# Mutations in a minibinder against leucine-rich repeat-containing protein 20

The binder covered a largely helical surface near the N-terminus of leucine-rich repeat-containing protein 20 from Rhabditida. Valine, alanine, methionine and leucine formed a nonpolar patch there, accompanied by a loop tyrosine and several charged residues. All structures and binding effects described here were predicted by computation, and none is an experimental result.

Target sequence: MSIVQSAGRGVTQVVERCEAAKESGFLDLSSCQLMYMADAVYMLIKGCEITRISIQDNAMKKFPKKFVIKFPTATILNMANNEITEIPSEVSTWTSLKGLNAAKNSMKVFPEAVLELKNLIYLDLNGNNIEEIDVDRLYTSLPGLIKLNLSVNENLKDAVKEKLKSLKPEKLDLIL

Starting binder, 78 residues: MKDVDKMTDEDVKKLQAKIYLGIDEEEEAEKFINNKESLEDLMSIARIFSPGLKNLPAEELEWIKRLNERFEEIVAKQ

The predicted pose of the binder on its target:
């Protein structure tokens, strides 16, 4: 299936989802067969306040960094089940975020930019390929975190898993 | 915003691919714009987006409309 064939079947859905988002504040681009984030999406919803975003269940390889600038009041991003390999440093300034679902992606390195998201209470990194985590920095940087899912990271080192459990804040729901 | 009438045909095609498909890497854009079937599909996709763009500020809307027109002229002349 060509790039254009795939994008064409999803494009009508994208336009309809963008129109709905103008009223709801929820940009739901889930399951739209997306490989890229077209600039026209930002044009369609220019001037609208978007507080919740889903791009789950697509085929994206790169994080759409313009989300940071275009949606500065977003509190929830669901980017689960894509092929994203990293969360770029620009995300460190997206401080409105309270929930980030990045499950079932292709990250090998812990996305350090999320440690600057001081309002983050939910972080799902299930099903990635993360190998190392600076556990002390994680827990000191995100003291408001209530749920952290790191299950199905098959190469996560045993020493890191032990440190995650032994240093766990009492209120944190840690899933390994 | 670049003056559309001064852009090369290649620049117009690449910008359309970025706007409507999100293709912004040079090598990928080059492969895409050198295929007539791909350009015709891109034109169809741009037409799907275009009604939703009518609420852009007037200057941006005029720019987009002229860019789309230029692109259609390019595709038509093949």
């Amino acid at each position: 299936m060509s790039i254009v064939q795939s994008a064409g079947r999803g494009v009508t859905q994208v336009v309809e989802r963008c129109e709905a988002a103008k009223e709801s504040g929820f940009l739901d681009l889930s399951s739209c067969q997306l490989m890229y984030m077209a600039d026209a999406v930002y044009m369609l919803i220019k001037g609208c306040e978007i507080t919740r975003i889903s791009i789950q269940d697509n085929a994206m390889k790169k994080f759409p960094k313009k989300f940071v600038i275009k949606f500065p009041t977003a509190t929830i991003l669901n980017m689960a089940n894509n092929e994203i390999t990293e969360i770029p440093s620009e995300v460190s300034t997206w401080t409105s975020l309270k929930g980030l679902n990045a499950a079932k992606n292709s990250m090998k390195v812990f996305p350090e930019a999320v440690l600057e998201l001081k309002n983050l209470i939910y972080l799902d990194l299930n099903g990635n390929n993360i190998e190392e985590i600076d556990v002390d920095r994680l827990y000191t940087s995100l003291p408001g975190l209530i749920k952290l899912n790191l299950s199905v990271n098959e190469n996560l080192k045993d020493a890191v898993k032990e440190k995650l459990k032994s240093l766990k804040p009492e209120k944190l729901d840690l899933i390994l | 915003m670049k003056d559309v009438d001064k852009m090369t045909d290649e620049d117009v095609k690449k910008l359309q691919a970025k706007i409507y498909l999100g293709i912004d890497e040079e090598e990928e854009a080059e492969k895409f714009i050198n295929n007539k079937e791909s350009l015709e599909d891109l034109m169809s996709i741009a037409r799907i987006f275009s009604p939703g763009l009518k609420n852009l500020p007037a200057e941006e809307l005029e720019w987009i409309k002229r860019l789309n027109e230029r692109f259609e002229e390019i595709v038509a002349k093949q």

In the starting model, binder helix 1 and the following loop lay against target Y36, D39, A40 and M43. Helix 2 reached target V4 and Y36, helix 3 ran across the nonpolar patch, and helix 4 met target M43 and K46. Each trial made one mutation in the working design, the best binder up to that point, and was compared with it.

## Helices 3 and 4 and their connecting loop

Trial 1 made I64->E in binder helix 4, where the isoleucine rested on target M43. Computed binding went down sharply, and the variant could not be placed reliably on the target. A carboxylate was probably a poor partner for the nonpolar methionine, which offers little compensation for lost hydration.

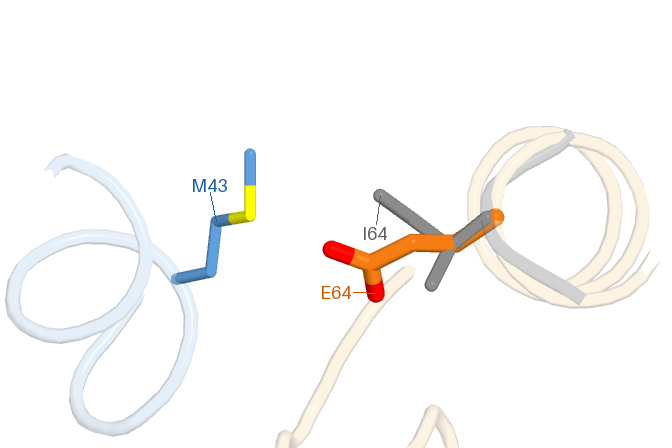
I64->E overlaid on the working design's pose near target M43, with the old side chain gray, the new one orange and the target residue blue. Each close-up shows one of several predicted models, with close polar atoms joined by dashes; the text goes by what most predictions agree on, which may be fewer bonds.

In trial 2, S38->L replaced a serine in binder helix 3 that had no consistent contact with the target. The predicted effect was negative. The binder adopted a different pose, with L38 grazing target I121 and I146. An extra exposed hydrophobic group may have encouraged a competing placement, although such faint contacts left the cause uncertain.

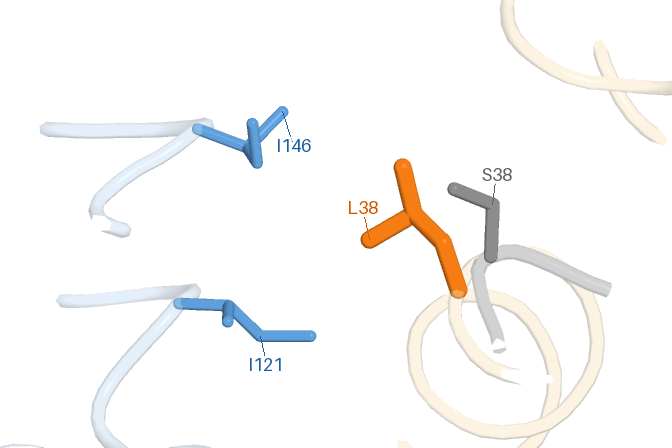
S38->L near target I121 and I146, with the earlier binder overlaid on the variant's pose.

Trial 3 introduced N55->W at the end of binder helix 3, where the asparagine only brushed target K22. The mutation was predicted to be neutral and was not kept. Tryptophan made the same marginal contact, suggesting that this position had room for bulk but little to pack it against.

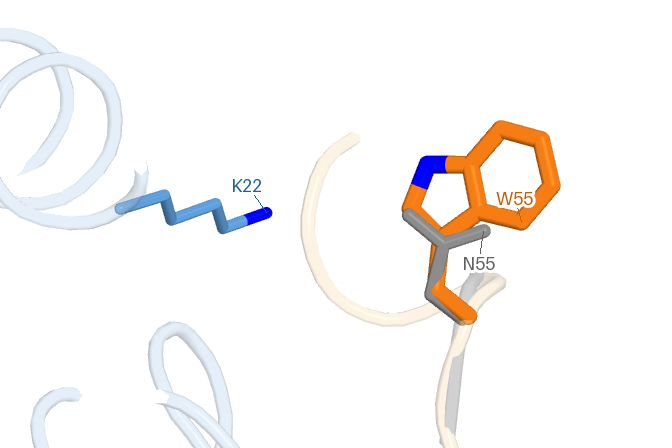
N55->W beside target K22.

Binder L56, in the following loop, lay against target M43 and K46, and trial 4 tested L56->F. This was predicted to be highly damaging, and no dependable pose emerged. Since phenylalanine is also hydrophobic, the site probably depended on the size and branched shape of leucine.

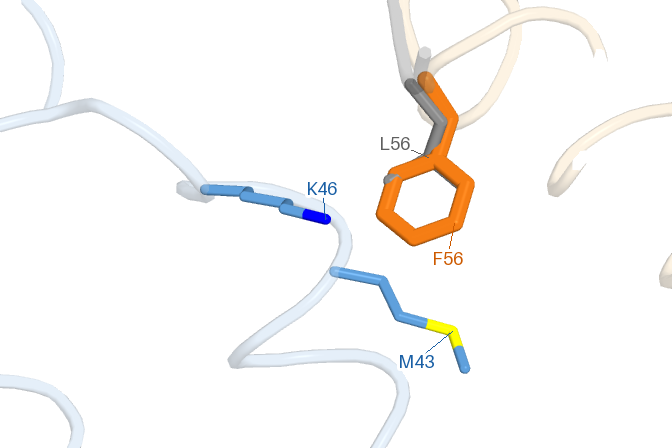
L56->F with target M43 and K46.

## The ends of helices 1 and 3

Trial 5 made L21->P in binder helix 1, where the leucine lightly touched target V4, A7, Y36 and A38. The predicted effect was strongly negative, with no well-defined complex. Proline lacks an amide hydrogen and restricts the backbone, so it may have distorted the segment in which binder I19 formed main-chain hydrogen bonds with target D39 and A40.

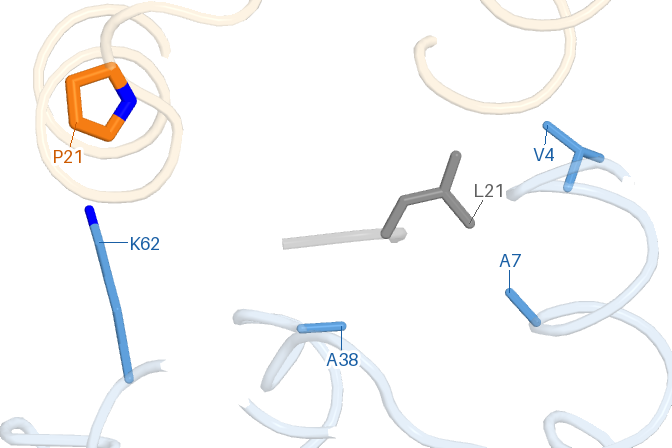
L21->P overlaid on the working design's pose, with target V4, A7, A38 and K62.

In trial 6, G52->I added a side chain to binder helix 3 where glycine skimmed target E19, K22 and L44. Computed binding fell steeply, and the binder's position became uncertain. The helix probably passed too close to the target here to admit a larger residue.

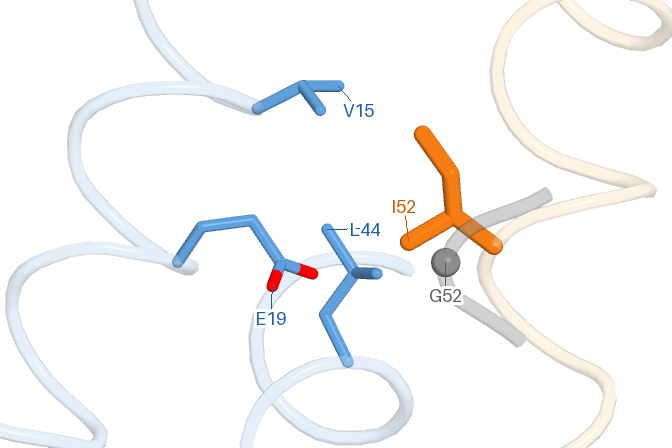
G52->I among target V15, E19 and L44.

Trial 7 returned to the binder leucine resting on target M43 and K46, with L56->R. It was predicted to be severely deleterious and gave no trustworthy pose. Arginine would bring a positive charge near target K46, but together with the phenylalanine result, loss of leucine's compact nonpolar fit was the likelier shared cause.

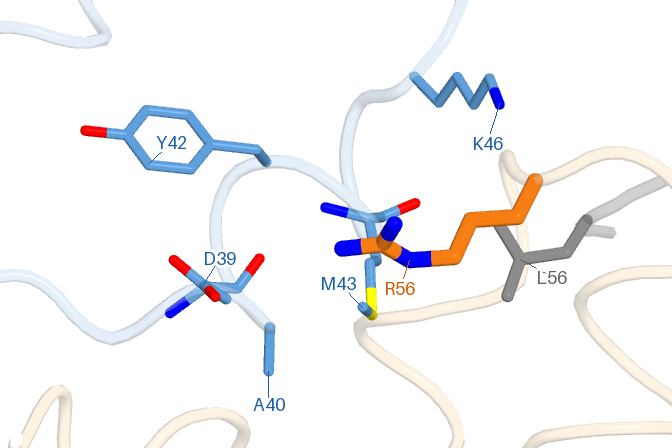
L56->R overlaid on the working design's pose, with target D39, Y42, M43 and K46.

## Around target Y36

Trial 8 made G22->V in the loop after binder helix 1, where glycine made glancing contact with target Y36, M37 and A38. A large negative effect was predicted, and the complex was poorly defined. Valine may have crowded the target loop or disfavored a backbone turn accessible to glycine.

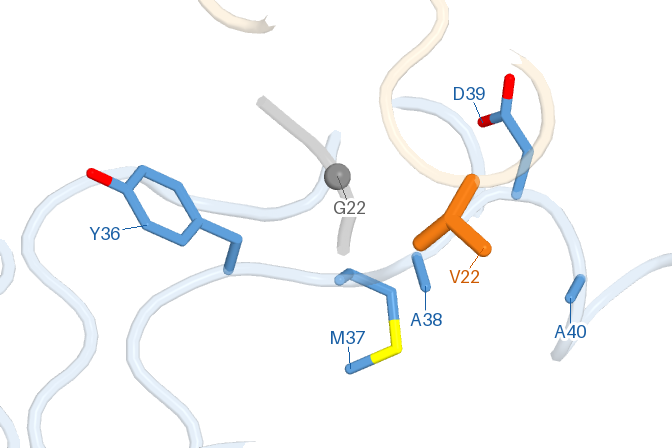
G22->V overlaid on the working design's pose, along target Y36 to A40.

Binder E28, in helix 2, both hydrogen-bonded to target Y36 and leaned against it. With E28->W in trial 9, computed binding went down substantially, and new contacts could not be assigned with confidence. The bulky indole probably could not reproduce the fit of glutamate or its ability to accept a hydrogen bond.

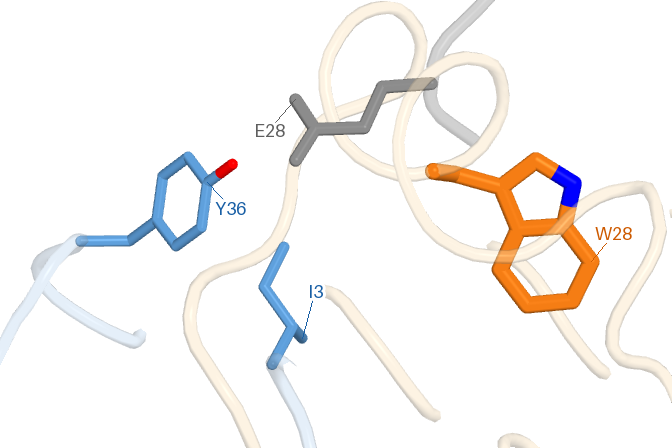
E28->W overlaid on the working design's pose, near target I3 and Y36.

Trial 10 tested G22->M at the binder glycine beside target Y36, M37 and A38. The mutation was predicted to be very damaging, again without a reliable pose. Both a flexible side chain and a branched one had now fared badly, which suggested a need for glycine's small size or backbone freedom.

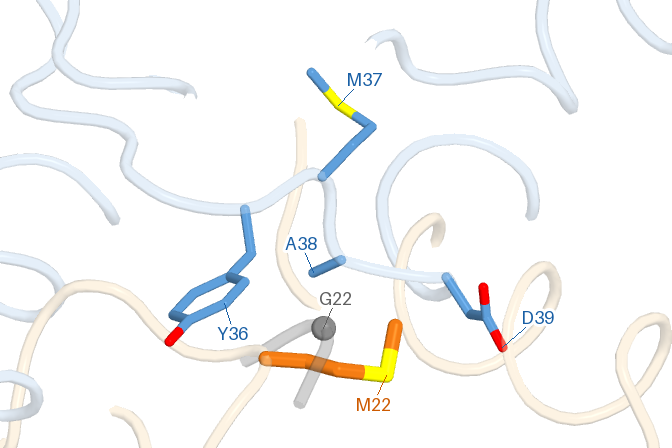
G22->M overlaid on the working design's pose, along target Y36 to D39.

In trial 11, I23->Y replaced the next binder loop residue, which sat against target Y36. The substitution was predicted to be tolerated, with no clear gain, and was not carried forward. Y23 still lay on target Y36, while elsewhere binder F32 lost its contact with target V4. Either an aliphatic or an aromatic group could apparently cover the target tyrosine.

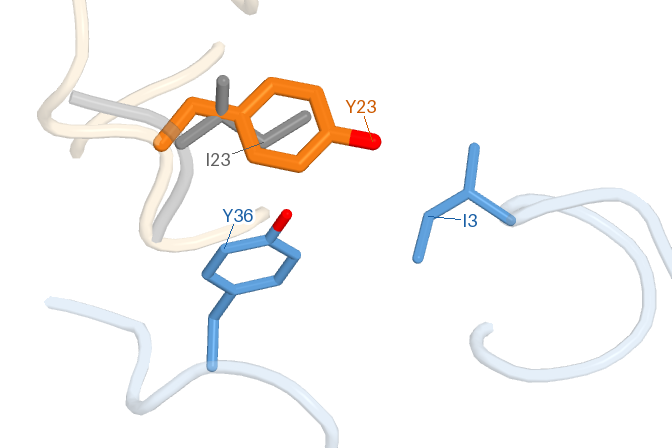
I23->Y with target I3 and Y36.

## Helix 3 on the nonpolar patch

Trial 12 made F49->H, replacing a binder ring nestled among target V11, V14, V15, A40 and L44. The predicted effect was large and negative, and no convincing placement was found. The smaller, more polar imidazole probably filled this hydrocarbon-lined site poorly and cost more to remove from water.

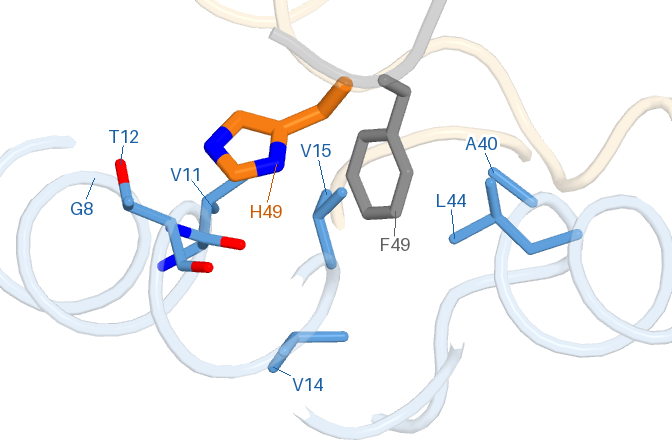
F49->H overlaid on the working design's pose, among target V11, V14, V15, A40 and L44.

In trial 13, G52->D altered the binder glycine lying just within reach of target E19, K22 and L44. This was predicted to be strongly deleterious and left the pose unresolved. Crowding was the likely cause, as with isoleucine, perhaps compounded by repulsion from target E19.

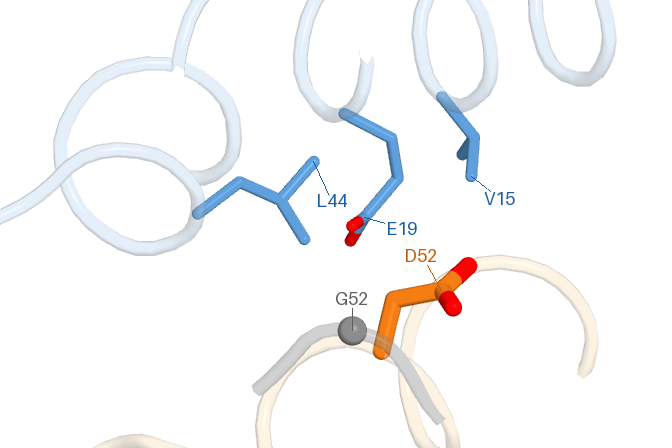
G52->D with target V15, E19 and L44.

Trial 14 made F49->Y at the binder ring surrounded by target V11, V14, V15, A40 and L44. Computed binding went up, and the variant became the working design. Y49 packed against target V11, V15, A40 and L44, though no longer V14. Unlike histidine, tyrosine retained the six-membered ring that seemed to suit this site. No new hydrogen bond appeared, however, and the contacts did not explain its advantage over phenylalanine.

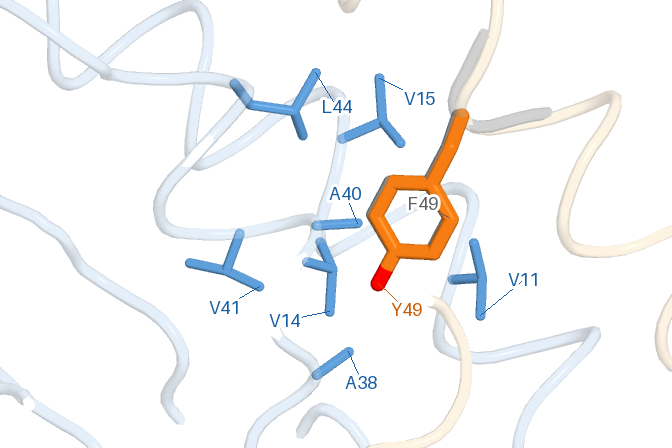
F49->Y among target V11, V14, V15, A40 and L44.

With Y49 in place, binder G52 only grazed target L44, and trial 15 tested G52->L. Computed binding dropped markedly. L52 did pack against target V15, but making room for it may have disturbed the seating of the helix. Isoleucine, aspartate and leucine thus all pointed to a shortage of space.

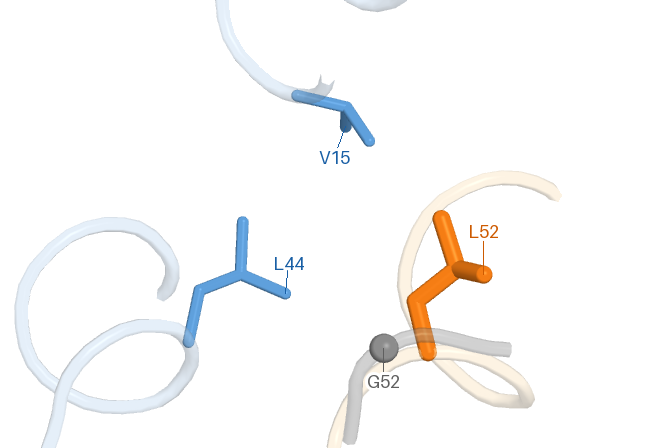
G52->L beside target V15 and L44.

Trial 16 introduced D41->S earlier in binder helix 3, where the aspartate lay against target V4. The mutation was predicted to be advantageous and joined Y49 in the working design. S41 kept the contact with V4. A small uncharged residue was plausibly easier to shield from water beside a valine than a carboxylate had been.

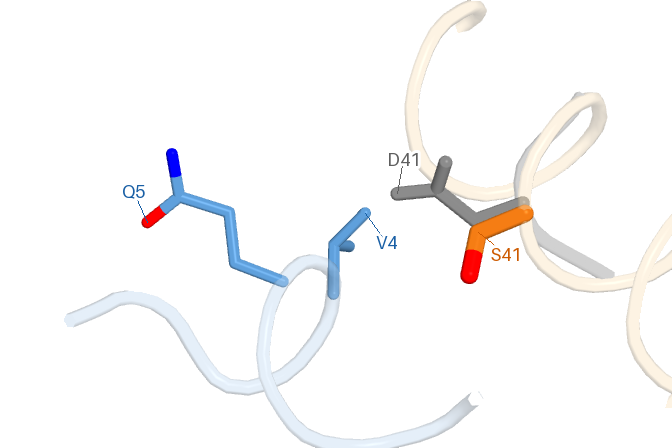
D41->S with target V4 and Q5.

## The loop near target D39

Trial 17 made D24->E in the loop after binder helix 1, at a residue with no persistent target contact. Computed binding was essentially unchanged, so aspartate was retained. The longer E24 approached the like charge of target D39. Solvent exposure and side-chain flexibility may have softened any repulsion.

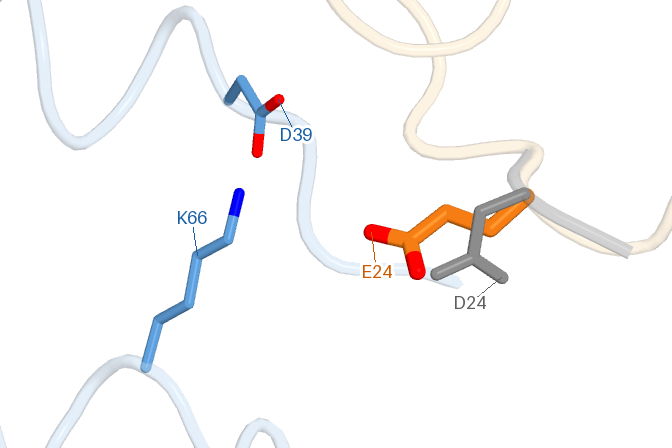
D24->E near target D39 and K66.

## The whole interface

The best design overall carried F49->Y + D41->S. Its modelled interface was well defined, and the predicted effect relative to the starting binder was strongly positive.

Final binder sequence: MKDVDKMTDEDVKKLQAKIYLGIDEEEEAEKFINNKESLESLMSIARIYSPGLKNLPAEELEWIKRLNERFEEIVAKQ

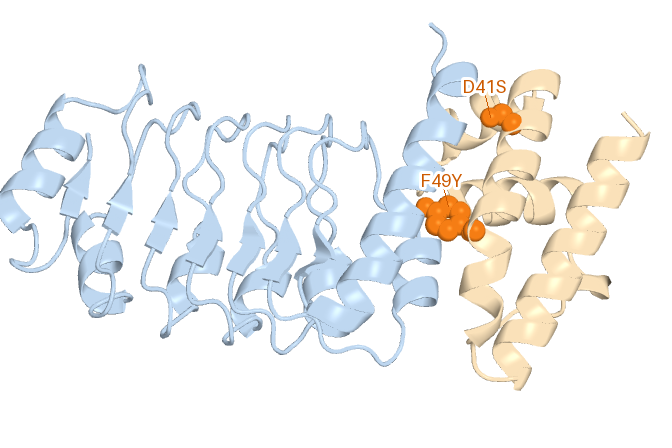
The final complex, with the target pale blue, the binder pale orange and the side chains from F49->Y + D41->S as orange spheres.

The predictions favored a binder that laid a hydrophobic helix face across the target's nonpolar patch. Binder I45 and I48 covered target V11, L53 covered target M43 and L44, and position 49 sat among target V11, V15, A40 and L44. A six-membered aromatic ring was preferred there, with tyrosine the best of those tried. Serine was favored over aspartate at binder position 41, against target V4, and leucine over phenylalanine or arginine at position 56, against target M43. Isoleucine was preferred to glutamate at binder position 64, although its packing on M43 was no longer evident in the final model.

Around the target's Y36 loop, the models favored keeping the hydrogen-bonding binder E28 and accepted isoleucine or tyrosine at binder position 23. Main-chain hydrogen bonds from binder I19 to target D39 and A40 persisted, as did packing of binder Y20 on A40 and salt bridges from binder K18, E25 and E60 to target D39, K62 and K46, respectively. No trial tested these last interactions directly.

The predictions argued against replacing binder G22 or G52, where the two proteins appeared to fit too closely for a side chain. They also disfavored proline at binder position 21, tryptophan at 28, leucine at 38, histidine at 49, and charged residues at 56 or 64 near target M43.